# Minibinder substitutions against Melghirimyces MutT

The binder covers a surface of the Melghirimyces mutator protein MutT made of β-strands and their adjoining loops, where exposed leucine and tyrosine side chains lie among polar and acidic groups. It is an 87-residue helical minibinder that meets this surface with its N-terminal loop and first two helices. All structures and binding effects described here are computed, and none has been measured.

Target sequence: MGDYRLPISVKGVLLDASDRICLLKNERNQWELPGGRLERGESPEQALVREIREELGIQVLISHLLDTWIFEVLPGKEVLIVTYRCYWDGEGQIERSEEHEALEWFSLDDLKGIEFPDGYQKAVQKSLDR

Starting binder sequence: SPFDADEVHELFRMIRDLGLSANGAIEVLQVAQHDAEAAERLFQEVEADFRRKSKDQEGVDRVLALLRKILDRAVAALRAAQAAARQ

Co-folded model of the target and the binder:
Amino acid sequence: MGDYRLPISVKGVLLDASDRICLLKNERNQWELPGGRLERGESPEQALVREIREELGIQVLISHLLDTWIFEVLPGKEVLIVTYRCYWDGEGQIERSEEHEALEWFSLDDLKGIEFPDGYQKAVQKSLDR
Amino acid sequence: SPFDADEVHELFRMIRDLGLSANGAIEVLQVAQHDAEAAERLFQEVEADFRRKSKDQEGVDRVLALLRKILDRAVAALRAAQAAARQ
């Protein structure tokens, strides 16, 4: 009986001063939080800073862990999602990387019309509870 | 949460209004969550940099005061967590 092993993705809830959240649309046309796979030799914080710089071209402050959950991305394919609260200084132009189909800022009301995974929705709600 | 969102956003807005980069302040606060002494050294570097680059020294004073407030809260949270882990 082998160990339970799954990849880890680190994600960020990036809210601006107006409580709008940054989401990216992936190659499957699904909205997701910015972030990506944890690589060997990185802390989760380091991975998130790297991924956000790659995906959005910005520097962020990583604050605190919001939630962890297991996401079944495809049948039989599970990923551990580790989600942090992040802050952006508002400097520079946010630029979508080629890997994503879209980048948008959503108000909290607009999120109600957007379908994206429950685990991300719960993390966003936790970021607002404080 | 070691950070108050309104204070962090206000800090960044004030730095931006002075035409300065927030990257140093971000580094101070990032490090403060793990290493109070290193964060203090970085704070001193940020202070020197802001004073050198801005003509509005009163604005710099206000930014540094808010950065200090946020830094001190983060360090207090770090020290409380370290003390709890030893019990």

At the outset, the binder's loop lies over target Leu61, Ser63, His64 and Tyr87. Helix 1 covers target Asp16, Ala17, Tyr87 to Asp89 and Glu91, while helix 2 runs along target Gln59, Leu61 and Ile62 and reaches Glu45. Every substitution is in the binder, and each mutant is built on and compared with the best design so far.

1. With Ser1→Asn, Phe3→Leu, Asn23→Pro and His34→Leu, computed binding goes down. Binder Leu3 keeps the phenylalanine's contacts, and Asn1 adds a hydrogen bond to the backbone of target Arg130. In helix 2, however, Pro23 only grazes target Gln59, and Leu34 loses the histidine's hydrogen bond to target Glu45. Either loss could be responsible, and the starting design stays.

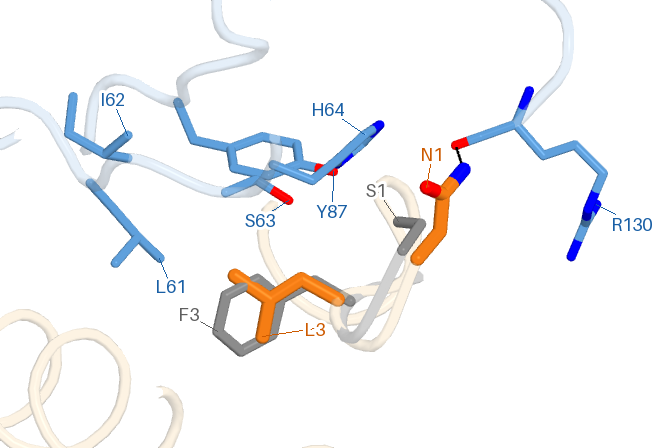
Phe3→Leu and Ser1→Asn near target Leu61, Ser63, His64, Tyr87 and Arg130, with old side chains gray, new ones orange and target residues blue. Dashes in these pictures mark polar contacts in a single prediction; only those that persist from model to model count as bonds in the text.

2. Glu27→Asp leaves predicted affinity about the same. The shorter helix 2 side chain forms a hydrogen bond to target Gln59, where glutamate had no steady contact. The bond may do little more than replace one to water, and the substitution is not kept.

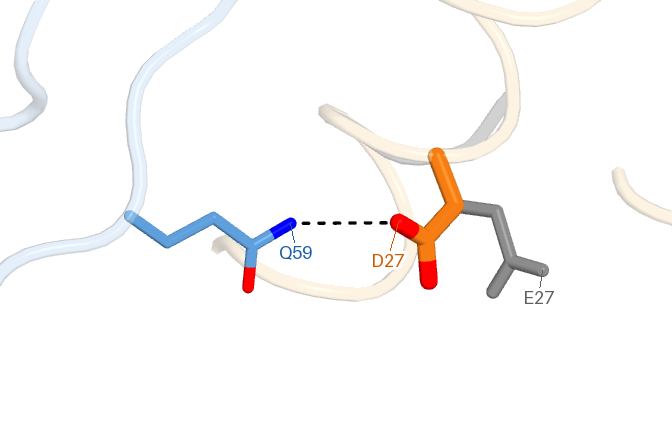
Glu27→Asp beside target Gln59.

3. The modelled interface improves with Asp4→Glu and Asn23→Ser, making this the best design so far. Binder residue 4 only brushes target Tyr87 in either form. Where Asn23 rested against target Gln59, Ser23 hydrogen-bonds to it through both backbone and side chain. Binder Ile26 also gains packing on target Asp89, and Ser1 a hydrogen bond to target Ser63. A small hydroxyl side chain plausibly seats helix 2 better, though it is not tested alone.

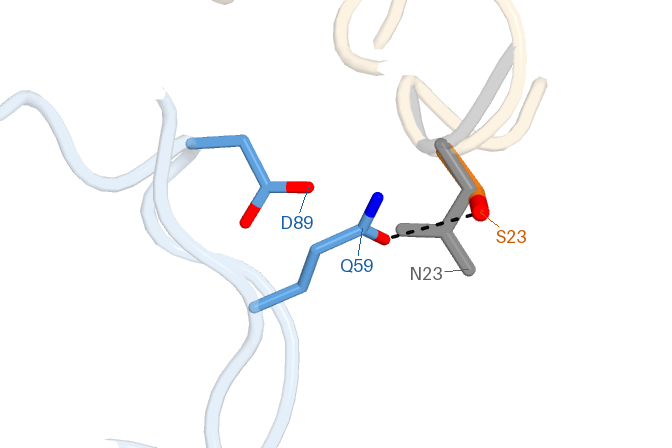
Asn23→Ser with target Gln59 and Asp89.

4. Phe3→Asn is predicted to be severely damaging, and the mutant has no reliable docked position. The phenylalanine in the binder's loop covered target Leu61 and Ser63. A short polar amide is probably a poor cover for that leucine.

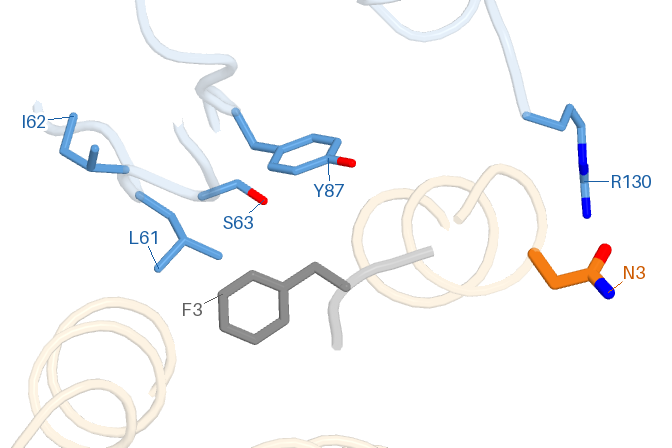
Phe3→Asn laid onto the earlier design's pose, near target Leu61, Ser63 and Tyr87.

5. Ser23→Asp decreases predicted affinity. The binder's backbone still hydrogen-bonds to target Gln59, but the side chain now merely leans on it, and Ile26 loses contact with target Asp89. This suggests that the serine hydroxyl matters. A new negative charge near an acidic target loop may add to the cost.

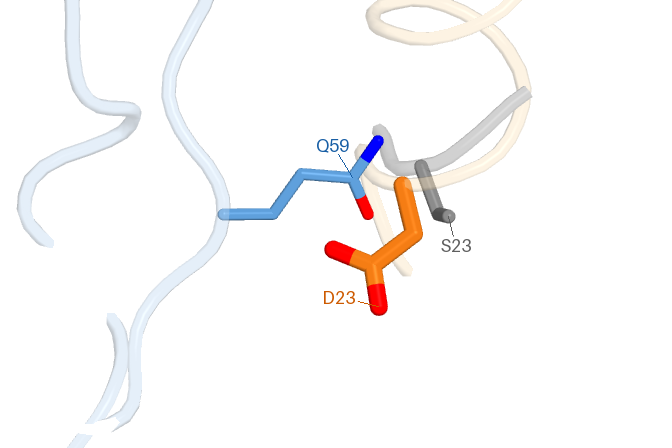
Ser23→Asp beside target Gln59.

6. The mutant carrying Phe3→Gln, Ser23→Thr, Glu27→Ala and Gln30→Tyr is far inferior by the score. No dependable complex emerges, so only the old contacts offer clues. Binder position 3 again turns polar beside target Leu61, the hydrogen-bonding Ser23 is altered, and a ring replaces the glutamine that bonded to the backbone of target Ile62. Binder Glu27 had little contact to lose.

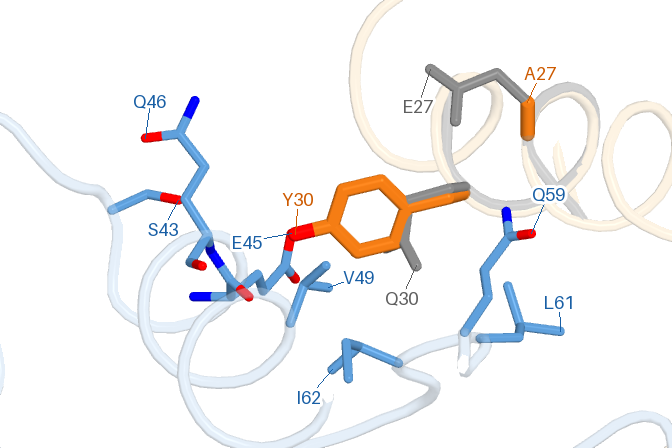
Gln30→Tyr and Glu27→Ala laid onto the earlier design's pose, near target Glu45, Gln59, Leu61 and Ile62.

7. Glu4→Met, Glu27→Gln, Leu29→Tyr and Gln33→Tyr send computed binding sharply down, leaving the binder's placement uncertain. Binder positions 4 and 27 were peripheral, whereas Leu29 lay against target Leu61 and Gln33 bonded to the backbone of target Ile62. The tyrosines may be too bulky for helix 2 to lie along this strand.

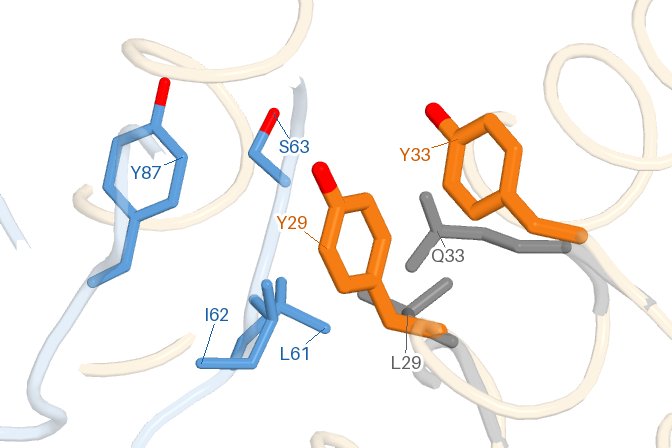
Gln33→Tyr and Leu29→Tyr laid onto the earlier design's pose, near target Leu61, Ile62, Ser63 and Tyr87.

8. His9→Phe is predicted to be advantageous and is carried forward. In the preceding design, this helix 1 histidine contacts only target Tyr87, while phenylalanine also reaches target Asp16 and Ala17. Binder Phe3 gains a backbone hydrogen bond to target Tyr87, and Arg16 a salt bridge with target Glu91. The larger, nonpolar ring probably fills the space beside the tyrosine better and is easier to bury.

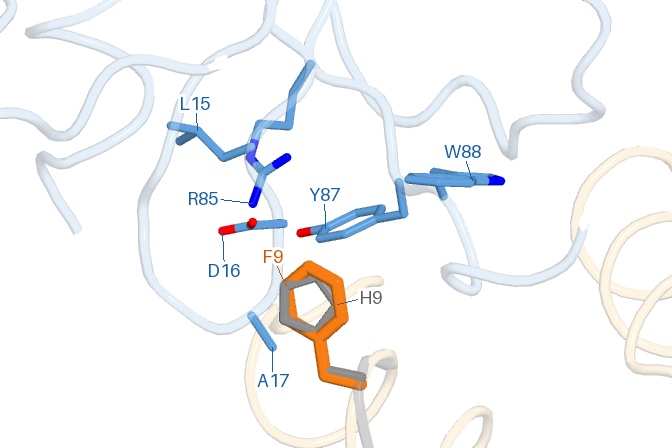
His9→Phe among target Leu15, Asp16, Ala17 and Tyr87.

9. Ala39→Ser is predicted to be tolerated, with no clear change. Neither side chain at this helix 3 position makes steady contact with the target, and alanine is retained.

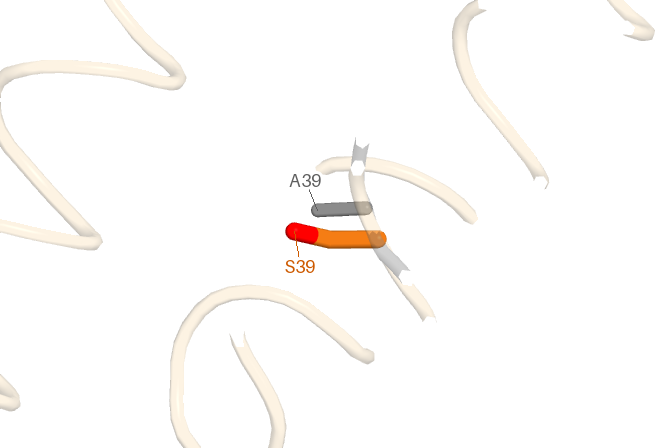
Ala39→Ser, with no target residue close enough to be drawn.

10. With Glu4→Arg, Ala5→Gly, Asp6→Ala and Leu29→Lys, the modelled interface deteriorates greatly and no trustworthy pose remains. Binder Glu4 and Asp6 scarcely met the target, but Ala5 both packed and hydrogen-bonded against target Tyr87. Glycine removes its methyl group and may loosen helix 1, while lysine puts a charge where binder Leu29 covered target Leu61. Their separate costs are unknown.

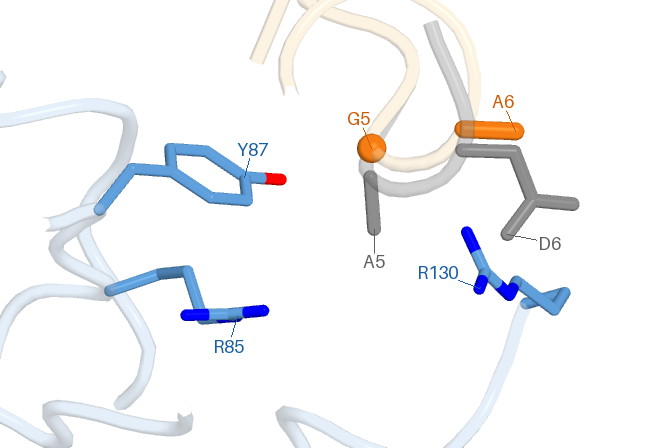
Ala5→Gly and Asp6→Ala laid onto the earlier design's pose, near target Arg85, Tyr87 and Arg130.

11. Ala22→Val is inferior by the score. Both helix 2 side chains sit against target Asp89, so the contacts do not explain the decline. Branched valine may crowd the site or suit the helix less well.

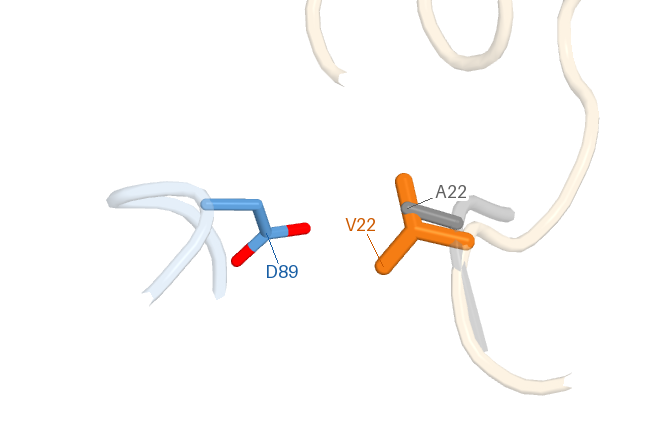
Ala22→Val against target Asp89.

12. Predicted affinity decreases steeply with Phe12→Pro and Arg16→Lys, and the docking becomes unreliable. Binder Phe12 spanned target Tyr87, Trp88 and Asp89, and Arg16 paired with target Glu91. Lysine keeps the charge, whereas proline removes the ring and tends to break a helix, making it the likelier cause.

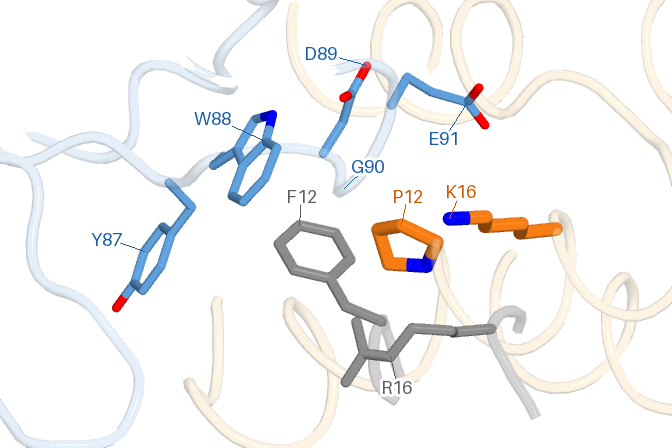
Phe12→Pro and Arg16→Lys near target Tyr87, Trp88, Asp89 and Glu91.

13. Together, Phe3→Glu, Ala5→Ile, Phe9→Met and Ser23→Pro are predicted to be highly damaging. The new contacts cannot be assigned with confidence. The substitutions bring a charge toward target Leu61, add bulk and remove a ring beside target Tyr87, and eliminate the hydroxyl at target Gln59. Any of these could contribute.

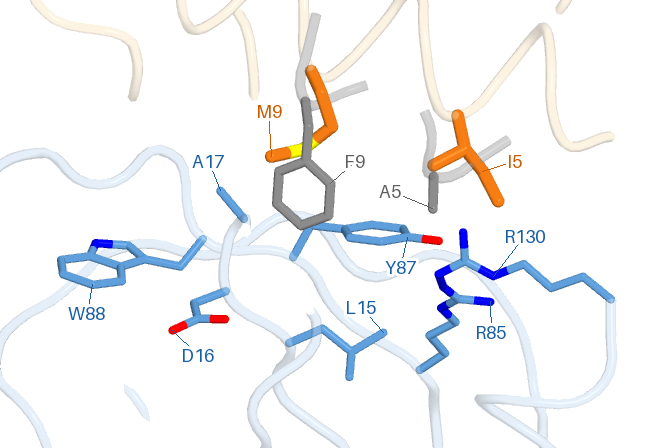
Phe9→Met and Ala5→Ile near target Leu15, Asp16, Ala17 and Tyr87.

14. Phe3→Leu, Glu4→Asp, Ala22→Ser and Leu71→His raise computed binding, and all are carried forward. Binder Leu3 preserves the packing on target Leu61 and Ser63 and the backbone bond to target Tyr87. Binder Ser22 still meets target Asp89, Asp4 remains marginal, and His71 in helix 4 has no steady target contact. Elsewhere, binder Val8 gains target Leu61 and Phe9 gains target Leu15, while Phe12 leaves target Tyr87. The smaller Leu3 may let helix 1 settle differently, but it also appears in mutant 1, and no substitution can be credited alone.

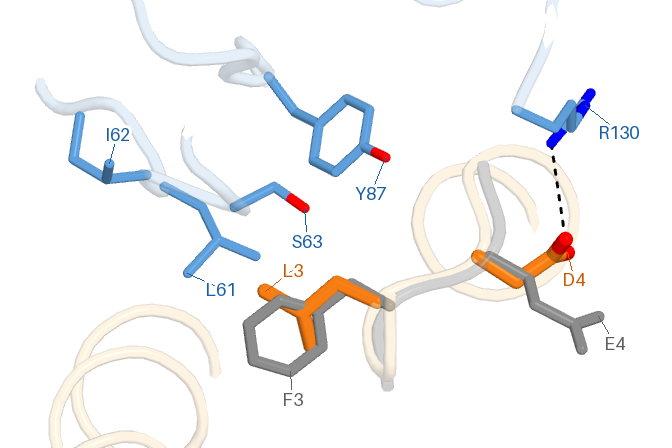
Phe3→Leu and Glu4→Asp near target Leu61, Ser63 and Tyr87.

15. The modelled interface deteriorates with Ser1→Thr, Ser22→Ala, Ser23→Thr and Ile26→Val. Binder Thr1 loses the hydrogen bonds to target Ser63 and His64, and Thr23 loses those to target Gln59. Binder Val26 keeps the isoleucine's partners, target Gln59 and Leu61. New bonds from binder Ser21 and the Ala22 backbone to target Glu91 apparently do not compensate. Threonine has a hydroxyl too, but its extra methyl may spoil the geometry.

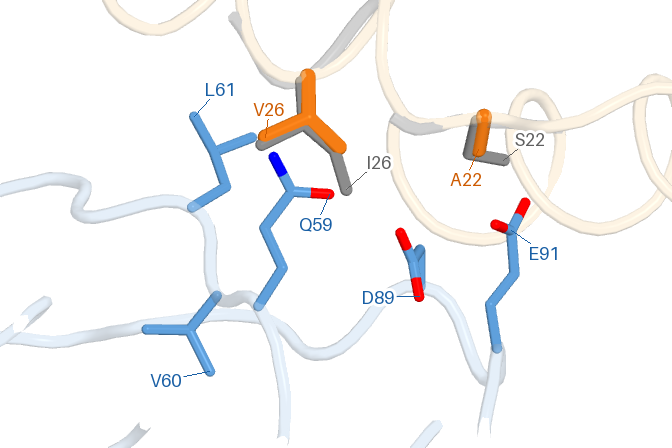
Ile26→Val and Ser22→Ala near target Gln59, Leu61, Asp89 and Glu91.

16. Ala5→Gln, Phe9→Tyr, Ser23→Ile and Gln30→Phe cause a large decrease in predicted affinity, with no credible binding mode. The first two enlarge binder side chains already in contact with target Tyr87. The others remove side chains that hydrogen-bonded to target Gln59 and the Ile62 backbone. Crowding and lost polar contacts are both plausible causes.

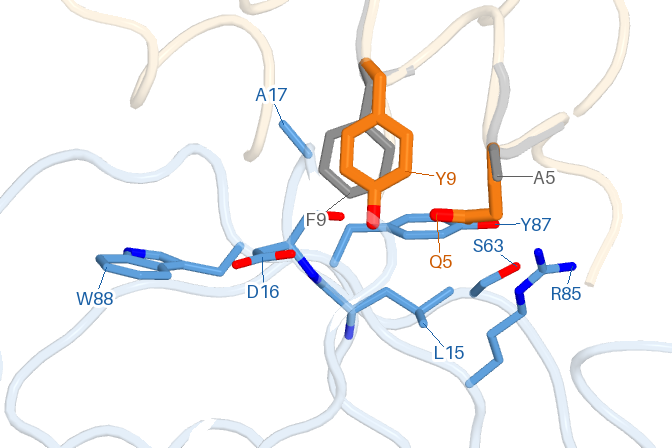
Phe9→Tyr and Ala5→Gln laid onto the earlier design's pose, near target Leu15, Asp16, Ala17 and Tyr87.

Mutant 14 is the best design overall. It is far superior to the start by the score, and its interface is predicted with confidence. Its net substitutions are Phe3→Leu, His9→Phe, Ala22→Ser, Asn23→Ser and Leu71→His.

Final binder sequence: SPLDADEVFELFRMIRDLGLSSSGAIEVLQVAQHDAEAAERLFQEVEADFRRKSKDQEGVDRVLALLRKIHDRAVAALRAAQAAARQ

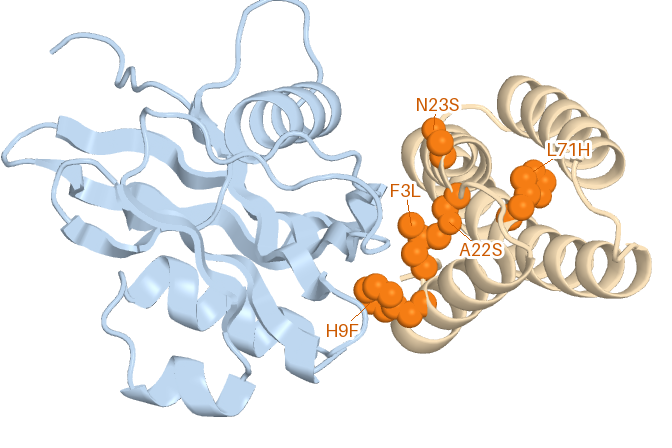
The whole final complex, with the target pale blue, the binder pale orange and side chains that differ from the start as orange spheres.

The predictions favor a binder that covers target Leu61 and Tyr87 with nonpolar side chains. Binder position 3 suits leucine or phenylalanine, and position 9 prefers phenylalanine to histidine, with both preferences supported by single substitutions at those sites. Binder Ala5, Val8, Phe12, Ile26 and Leu29 complete the packing, although none is tested alone.

Around that patch, the models favor well-placed polar groups: binder Ser23 at target Gln59, Ser1 at target Ser63 and His64, Gln30 and Gln33 at the target Ile62 backbone, and Arg16 at target Glu91. Binder position 22 appears to need a small residue such as alanine or serine, while modest changes at 27 and 39 make little difference.

The clearest things to avoid are asparagine at binder position 3, valine at 22 and aspartate at 23. On the weaker evidence of combined substitutions, the predictions also disfavor other polar residues at 3, proline or glycine in the contacting helices, threonine in place of the hydrogen-bonding serines, and aromatic rings at 29, 30 and 33.